A nanobody against a bacterial nuclear transport factor 2 family protein

The surface this nanobody covers runs from the target's N-terminal helix across a nearby helical stretch to adjoining strands and loops. It mixes leucines and aromatic rings with several acidic side chains. The target is a bacterial protein of the nuclear transport factor 2 family, possibly just one domain of it.

Target sequence: MNHFIQLLEEELLSADVRQSREKMDQFLSADFFEFGSSGKTYDKKSVLENLRQLELKNSQIADFTIVVEEESLVICSYRLLLNSFPHSFRSSVWCNNNDEWQMRFHQASKID

Starting nanobody: EVQLVESGGGLVQAGGSLRLSCVASGIPLSRLALAWYRQPPGNERDWVATIINFYPKYADSVKGRFTVSRDNAKNTLYLQMNSLEPEDTATYYCWDRSRDIWGQGTLVTVSS

In silico complex, binder last:
């Protein structure tokens, strides 16, 4: 029903993961970086240092799509809803390293 | 074709241990979102443990006694069950959440 990568995205949105430095560290590749919806850029270090500021109330993934799927690479896109309202379009690059999938890149674009 | 086959069930005395196996075929284990469920006689299936990527989660009733792990080279998910109690008696199932595929189950009977 739901692609494995969608389940990983849902885990990353959960409070259990977002509030755990150890878990976030394991979900993100060493060279992870992202463009946030505000236009700011973040790397793995800055994400791990700001976990308390990553509160996402009632987040939901809509319109999840696999853009590219290869043996060790998946590119996906979706809409993020916060409190049931459209917030942003999202895309992610996931890489498989030693049978462990980690997010390599994430980009958010505001929905007007 | 994705298939899940459980094994390792049997009769064990209270306080004993068993290890269950779930062998996946048709897809690498790293692309599955696997869980263990159990169905006590005459009851509904209850969640036992989930592993997605590298973090397991456990039902409160089994925390500290059961350990889920996987061996990607053998394409196998394990459930190590220690300190077994008669209440653990059930048919144990392996489930892939992403495809909604169940194994056939393996019966565990814990005698007092």
């Amino acid at each position: 029903m739901n692609h494995f990568i969608q389940l990983l995205e849902e885990e990353l949105l959960s409070a259990d993961v977002r509030q755990s430095r150890e878990k976030m560290d394991q979900f993100l590749s060493a060279d992870f970086f992202e463009f946030g919806s505000s236009g700011k850029t973040y790397d793995k270090k800055s994400v791990l240092e700001n976990l308390r500021q990553l509160e996402l109330k009632n987040s939901q993934i809509a319109d999840f799509t696999i853009v590219v799927e290869e043996e060790s690479l998946v590119i996906c896109s979706y809409r993020l809803l916060l409190n049931s309202f459209p917030h942003s379009f999202r895309s992610s690059v996931w890489c498989n390293n030693n049978d462990e999938w980690q997010m390599r890149f994430h980009q958010a674009s505001k929905i007007d | 074709e994705v298939q899940l086959v459980e094994s390792g069930g049997g009769l064990v005395q209270a306080g004993g241990s068993l290890r269950l196996s779930c062998v996946a075929s048709g897809i690498p284990l790293s692309r599955l979102a696997l869980a263990w469920y159990r169905q006590p006689p005459g009851n509904e299936r209850d969640w036992v443990a989930t592993i997605i990527n590298f973090y397991p989660k456990y039902a409160d009733s089994v925390k500290g006694r059961f350990t889920v792990s996987r061996d990607n080279a053998k394409n196998t998910l394990y459930l190590q069950m220690n300190s077994l109690e008669p209440e653990d008696t059930a048919t144990y199932y392996c489930w892939d959440r992403s495809r909604d595929i169940w194994g056939q189950g393996t019966l565990v009977t814990v005698s007092s």

Every structure here is a model, and every verdict on binding comes from a computed rating of the interface, not a measurement. Numbering is sequential along each chain, with no antibody scheme applied. All mutations are in the nanobody, and each trial is compared with the parent, the best design up to that point.

The first trial is Pro28Ser, in CDR1, where the proline has no steady contact with the target. The mutation leaves predicted binding about where it was, and is not kept. The serine only grazes the target's Asp99, so this position probably lies too far out to matter much.

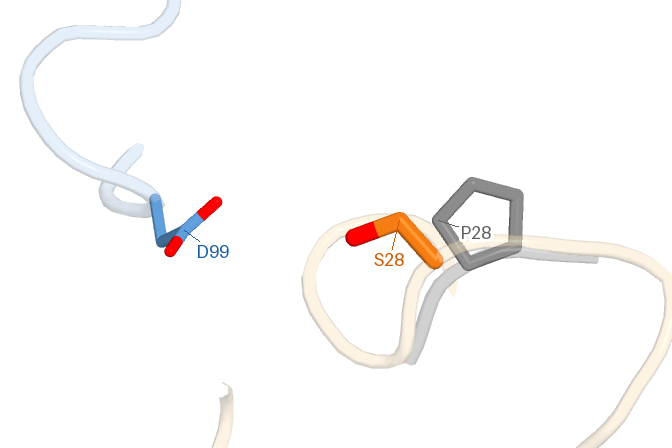
Pro28Ser beside the target's Asp99, with the old side chain in gray, the new one in orange and target residues in blue. Each close-up shows one of several predicted models, with close polar atoms joined by dashes; only those that persist from model to model count as bonds in the text.

Arg97Trp replaces a CDR3 arginine that rests on the target's Leu7 and forms a salt bridge with its Glu10. This is likely a wash, and the parent stands. The tryptophan gives up the salt bridge but lies against the target's Asn2, His3 and Leu7, and the broader packing may offset the lost charge pair.

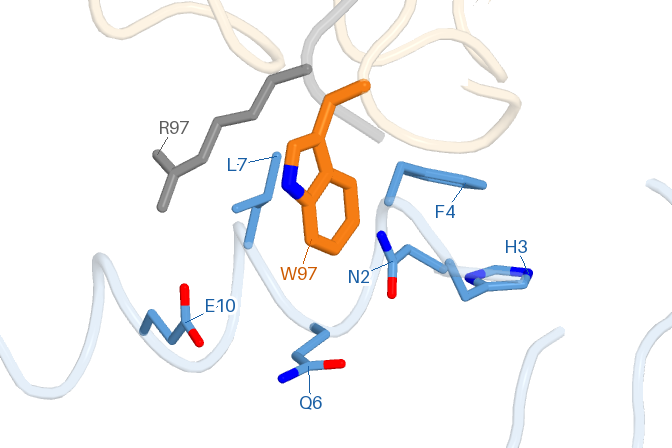
Arg97Trp with the target's Asn2, His3, Leu7 and Glu10.

Next comes Leu32Met + Asn53Gln. Leu32 has no regular partner, while Asn53, in CDR2, touches the target's Leu8 and Glu100 and hydrogen-bonds to the backbone of its Trp101. Predicted affinity rises, and this variant becomes the parent. Gln53 keeps the hydrogen bond and now packs against Glu100 and Trp101, whereas Met32 still makes no steady contact. The longer reach of the amide is the more obvious explanation, though the trial does not separate the two mutations.

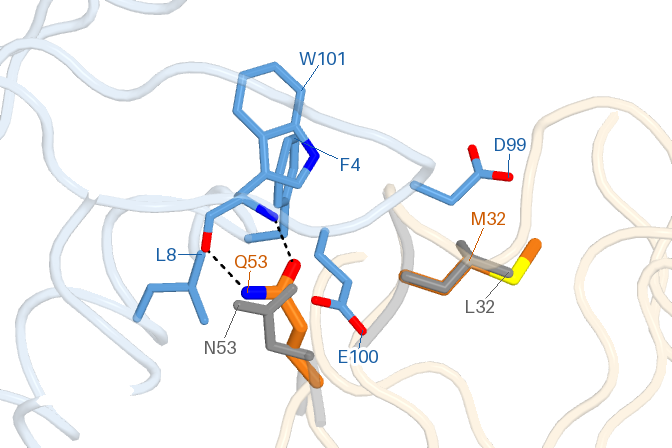
Leu32Met + Asn53Gln with the target's Leu8, Glu100 and Trp101.

Arg31Ile + Phe54Tyr + Ser98Thr alters all three CDRs. Arg31 lies on the target's Phe4, pairs with its Glu69 and hydrogen-bonds to the backbone of its Glu70 and Glu71. Phe54 covers the target's Gln26, Phe27 and Glu100, and Ser98 touches its Phe4. The combination impairs binding in the model and is dropped. Tyr54 gains a hydrogen bond to Glu100 and Thr98 stays on Phe4, but Ile31 merely packs on the target's Trp101, and the nanobody's Ser30 loses its backbone hydrogen bond to that tryptophan. I suspect the loss of the arginine's polar network most.

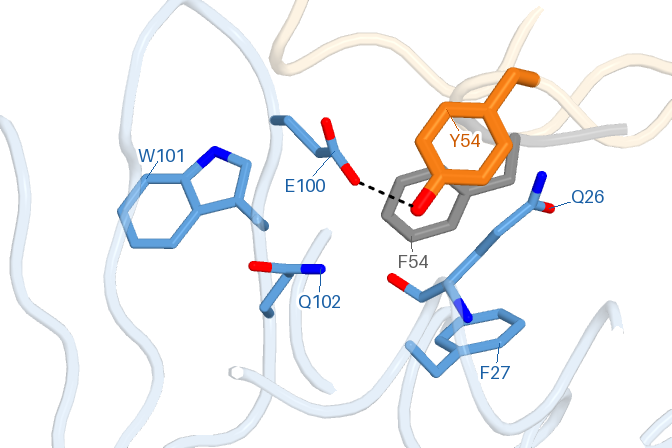
Phe54Tyr with the target's Gln26, Phe27 and Glu100.

Ser98Met changes only the small CDR3 residue that sits against the target's Phe4. It is likely a setback, so the serine stays. Methionine reaches the target's His3 as well, but the nanobody's Ser30 loses its bond to the target's Trp101, and its Lys57 loses a salt bridge to the target's Glu11. The extra bulk may nudge the whole binder out of register.

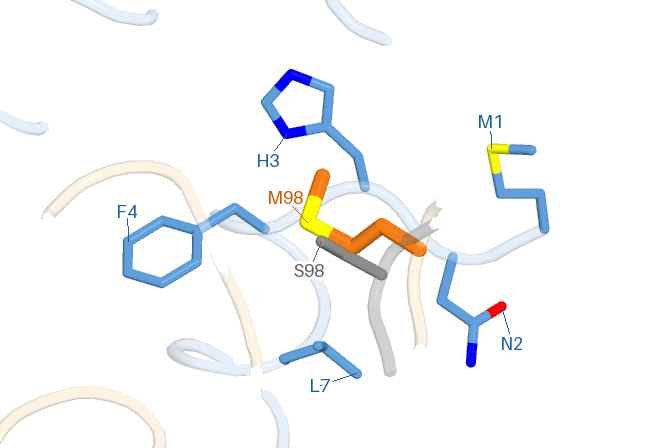
Ser98Met with the target's His3, Phe4 and Leu7.

In Ser30His + Arg31Met, the serine being replaced touches the target's Asp99 and bonds through its backbone to Trp101, and the arginine holds the target's Glu69 to Glu71 stretch. Computed affinity falls, and the parent is unchanged. His30 keeps the backbone bond and packs on Trp101, while Met31 lies against the target's Phe4 and Glu71 with no salt bridge or hydrogen bonds. Methionine can mimic the arginine's greasy stem but not its charged head, which may be the cost here.

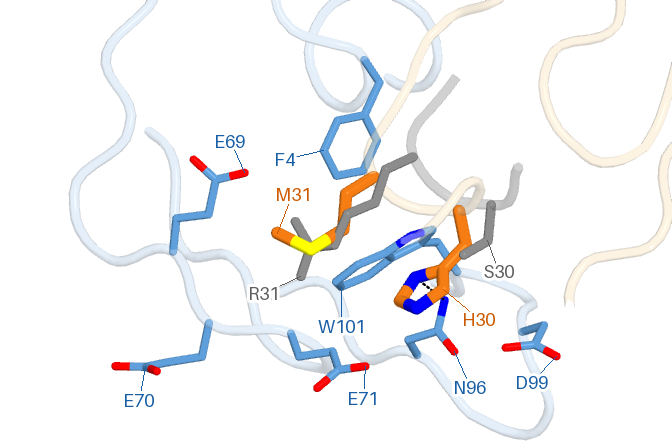
Ser30His + Arg31Met with the target's Phe4, Glu69, Glu71, Asp99 and Trp101.

Phe54Arg puts a positive charge where the ring covers the target's Gln26, Phe27 and Glu100. Modelled binding hardly moves, and the mutation is not taken up. The arginine forms a salt bridge with Glu100 but leaves the other two, and the nanobody's Ile52, Gln53 and Tyr55 each lose a packing contact. Gain and loss seem to cancel.

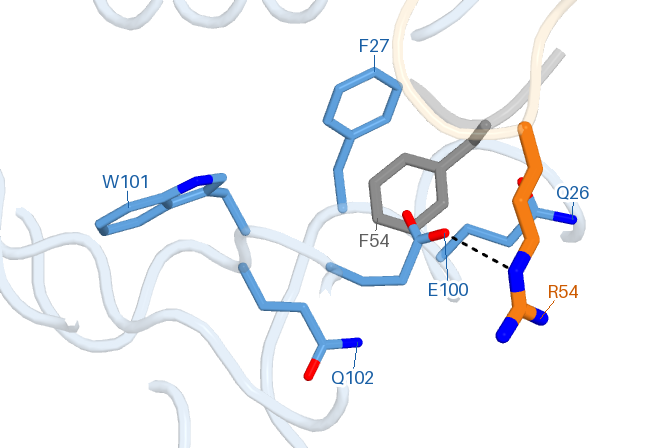
Phe54Arg with the target's Gln26, Phe27 and Glu100.

Ala33Val enlarges a CDR1 residue that only brushes the target's Leu7. It is likely an improvement, and valine is carried forward. The branched side chain now packs properly on Leu7, although the nanobody's Ile52 slips off the target's Leu8. As a lone mutation it earns the credit, presumably by filling a small hydrophobic gap against the helix.

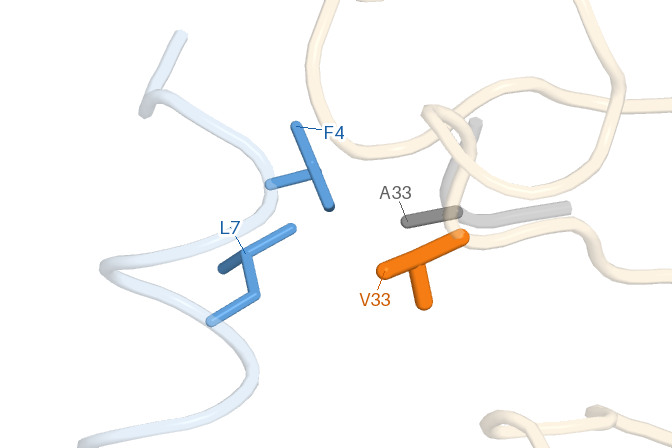
Ala33Val with the target's Phe4 and Leu7.

Arg31Lys + Val33Ala shortens that valine again and swaps the arginine, which in this parent packs on the target's Phe4 and Trp101 besides holding Glu69 to Glu71. Predicted affinity drops, and both are discarded. Lys31 keeps the aromatic contacts but none of the polar ones, and Ala33 hardly reaches Leu7. The return to alanine could explain the result by itself, so lysine's share is uncertain.

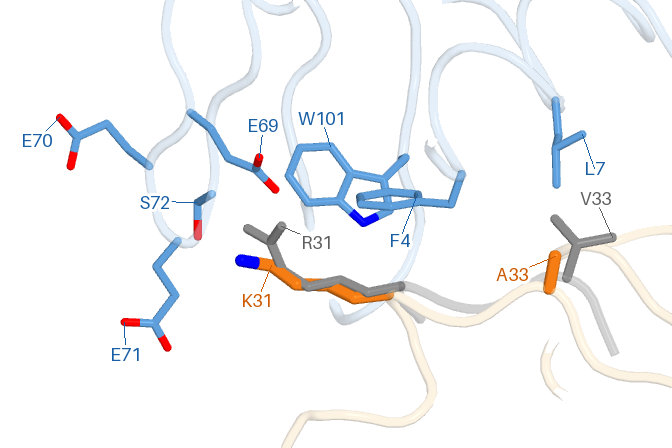
Arg31Lys + Val33Ala with the target's Phe4, Leu7, Glu69 and Trp101.

The next trial is Ser30Ala + Ile52Arg + Arg99Asn. Ser30 meets the target's Asp99 and Trp101, Ile52 rests on its Glu11, and Arg99 grazes its Met1. The set badly impairs predicted binding and is rejected. Ala30 lacks the backbone bond to Trp101, and Asn99 remains marginal. Arg52 pairs with Glu11, but the nanobody's Lys57 loses its own bridge to that glutamate. The new charge may simply displace an existing partner, though any of the three mutations could contribute.

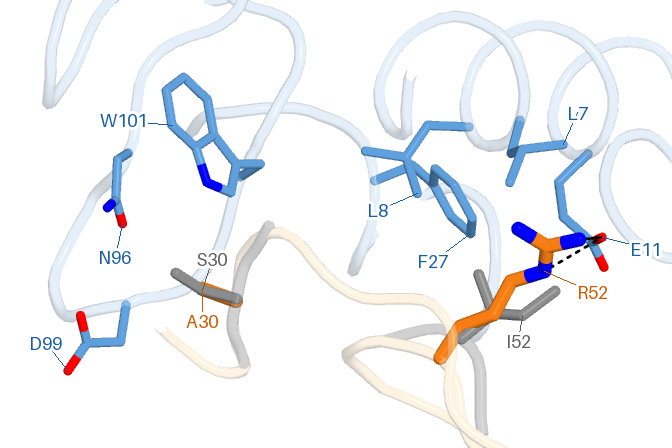
Ser30Ala + Ile52Arg with the target's Glu11, Asp99 and Trp101.

Phe54His tries a smaller, more polar ring at a position that now packs on the target's Gln26 and Glu100. The model calls it about even, and the parent is retained. Histidine keeps both contacts, while the nanobody's Tyr55 moves from the target's Glu11 and Val17 toward Gln26. This polar patch apparently has no special need for phenylalanine.

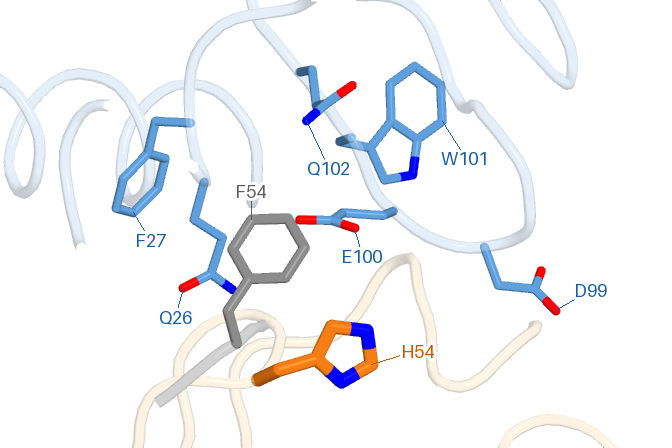
Phe54His with the target's Gln26 and Glu100.

Ser98Ile + Arg99Lys returns to CDR3, where Ser98 touches the target's Phe4 and shares a backbone hydrogen bond with its Asn2, and Arg99 just reaches its Met1. Expected affinity falls, so neither is kept. Ile98 packs on the target's His3, Phe4 and Leu7 but loses the hydrogen bond, and Lys99 has no steady partner. As with methionine, a larger residue at 98 may keep the loop from seating closely.

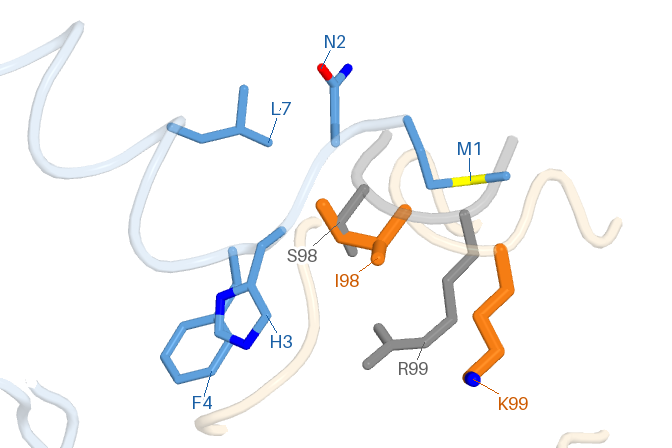
Ser98Ile + Arg99Lys with the target's Met1, Asn2, His3, Phe4 and Leu7.

Ser30Ile + Arg31Lys + Met32Leu rewrites three consecutive CDR1 residues: the serine on the target's Asp99 and Trp101, the arginine on its Phe4, Trp101 and Glu69 to Glu71, and the methionine without a regular partner. Predicted binding is much weaker, and the parent holds. Ile30 preserves the serine's contacts and Leu32 adds none. Lys31 keeps Phe4 and the Glu69 salt bridge, but loses Trp101 and the bonds to the target's backbone. That suggests charge alone cannot replace the guanidinium's several hydrogen-bond donors, although the neighboring mutations may add to the damage.

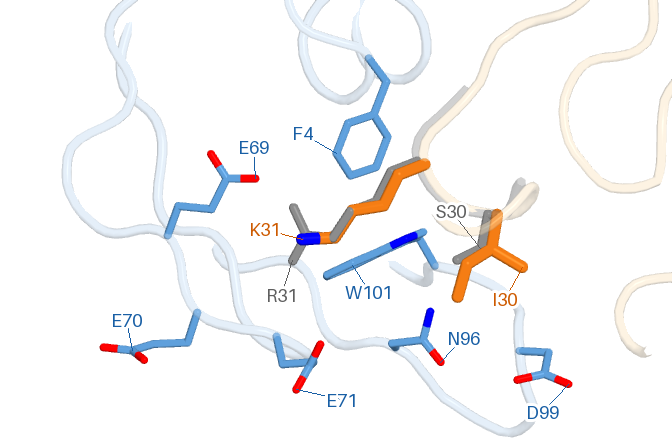
Ser30Ile + Arg31Lys with the target's Phe4, Glu69, Glu70, Glu71 and Trp101.

Arg97Phe replaces an arginine whose only steady contact in this parent is the target's Leu7. It is likely a step backward and is set aside. Phenylalanine also sits on Leu7, adding no new partner, and the nanobody's Ser98 comes off the target's Phe4. It may fare worse than tryptophan did because it lacks that residue's extra packing, though the parents differ.

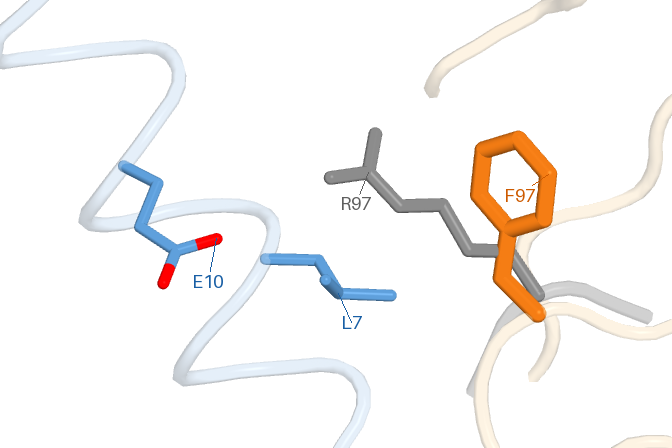
Arg97Phe with the target's Leu7 and Glu10.

Gln53Tyr swaps the amide that packs on the target's Leu8 and Trp101 and bonds to the Trp101 backbone. Computed affinity falls steeply, and glutamine stays. Tyrosine keeps all those contacts and adds the target's Glu100, while the nanobody's Ser30 loses its backbone bond to Trp101. The ring may be too bulky here, but the contacts do not explain so large a drop.

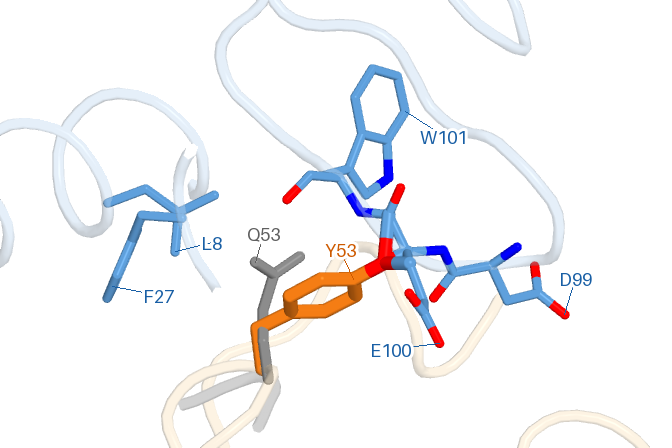
Gln53Tyr with the target's Leu8, Glu100 and Trp101.

Met32Leu + Phe54Arg + Tyr55Asp restores the original leucine and exchanges two CDR2 rings for charges. Met32 has no steady contact, Phe54 lies on the target's Gln26 and Glu100, and Tyr55 on its Glu11, Val17 and Lys23. Together they improve predicted binding, giving a new parent. Arg54 pairs with Glu100 and bonds through its backbone to Gln26, and Asp55 pairs with Lys23, despite sitting near the target's like-charged Asp16. The nanobody's Gln53 shifts its packing to the target's Phe27 and gains a bond to the Gln26 backbone, while Val33 picks up the target's Phe4. Ser30 loses its bond to the target's Trp101, so that bond is evidently dispensable. Since Phe54Arg alone was neutral in an earlier parent, the gain may come from the two charge pairs reseating the loop together.

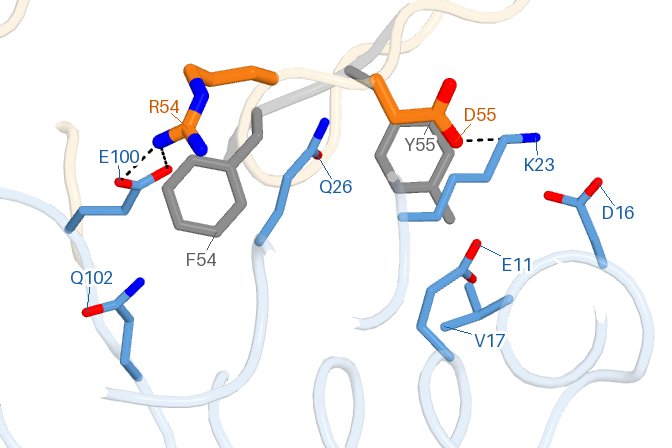
Phe54Arg + Tyr55Asp with the target's Asp16, Lys23, Gln26 and Glu100.

In Gln53Asn + Arg54Phe + Ser98Asn, the outgoing glutamine bonds to the backbone of the target's Gln26 and Trp101, the arginine holds its Gln26 and Glu100, and the serine meets its Asn2 and Phe4. This is likely a severe setback, and it is not kept. The model no longer places the nanobody with any confidence, so there are no new contacts to interpret. Disturbing CDR2 and CDR3 at once may remove too many anchors.

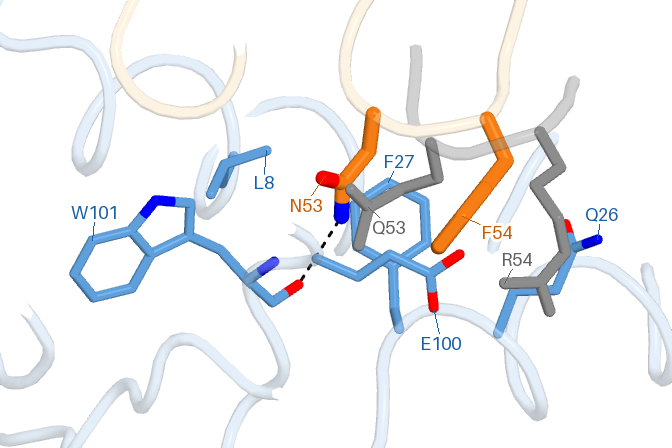
Gln53Asn + Arg54Phe with the target's Gln26, Phe27, Glu100 and Trp101.

Val33Ala + Gln53Asn shortens the valine on the target's Phe4 and Leu7, and the glutamine that spans its Gln26, Phe27 and Trp101. Predicted affinity falls sharply, leaving the parent in place. Ala33 scarcely meets Leu7, and Asn53 keeps only the bond to the Trp101 backbone. The nanobody's Arg31 also loses its packing on Trp101, and Arg54 its backbone bond to Gln26. Both replacements seem too short to reach the old partners.

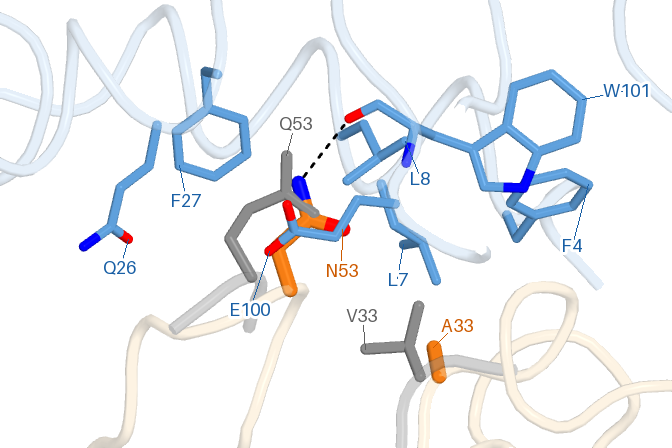
Val33Ala + Gln53Asn with the target's Phe4, Leu7, Gln26, Phe27 and Trp101.

The best design overall differs from the start by Ala33Val + Asn53Gln + Phe54Arg + Tyr55Asp. It is predicted to bind far better than the starting nanobody, with a confidently modelled interface.

Final nanobody: EVQLVESGGGLVQAGGSLRLSCVASGIPLSRLVLAWYRQPPGNERDWVATIIQRDPKYADSVKGRFTVSRDNAKNTLYLQMNSLEPEDTATYYCWDRSRDIWGQGTLVTVSS

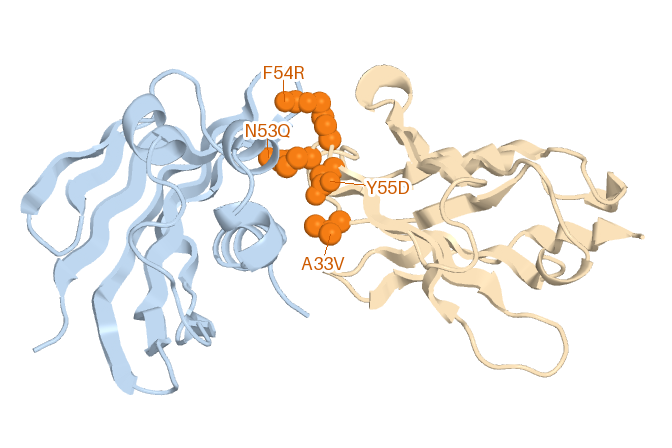
The final complex, with the target in pale blue, the nanobody in pale orange and the side chains that differ from the start as orange spheres.

For this target, the predictions favor modest hydrophobic packing on the N-terminal helix, surrounded by well-placed polar contacts. In CDR1, that means valine at 33 against the target's Phe4 and Leu7, and arginine at 31 to engage its Glu69 and the backbone just beyond. Every variant lacking that arginine fares worse, though it is never changed alone. In CDR2, they favor glutamine at 53, long enough to link the target's Gln26 and Trp101 backbones, with arginine at 54 and aspartate at 55 facing its Glu100 and Lys23. The nanobody's Lys57 completes the set by pairing with the target's Glu11 and Asp16. In CDR3, they favor a small serine at 98 beside the target's Asn2 and Phe4, and keeping Arg97 on its Leu7.

The models argue against bulk at 98, tyrosine or a return to asparagine at 53, alanine at 33 and phenylalanine at 97, and more tentatively against an arginine at 52 competing for the target's Glu11. A side chain that touches more of this surface is not necessarily predicted to bind better, particularly when its neighbors lose contacts in exchange.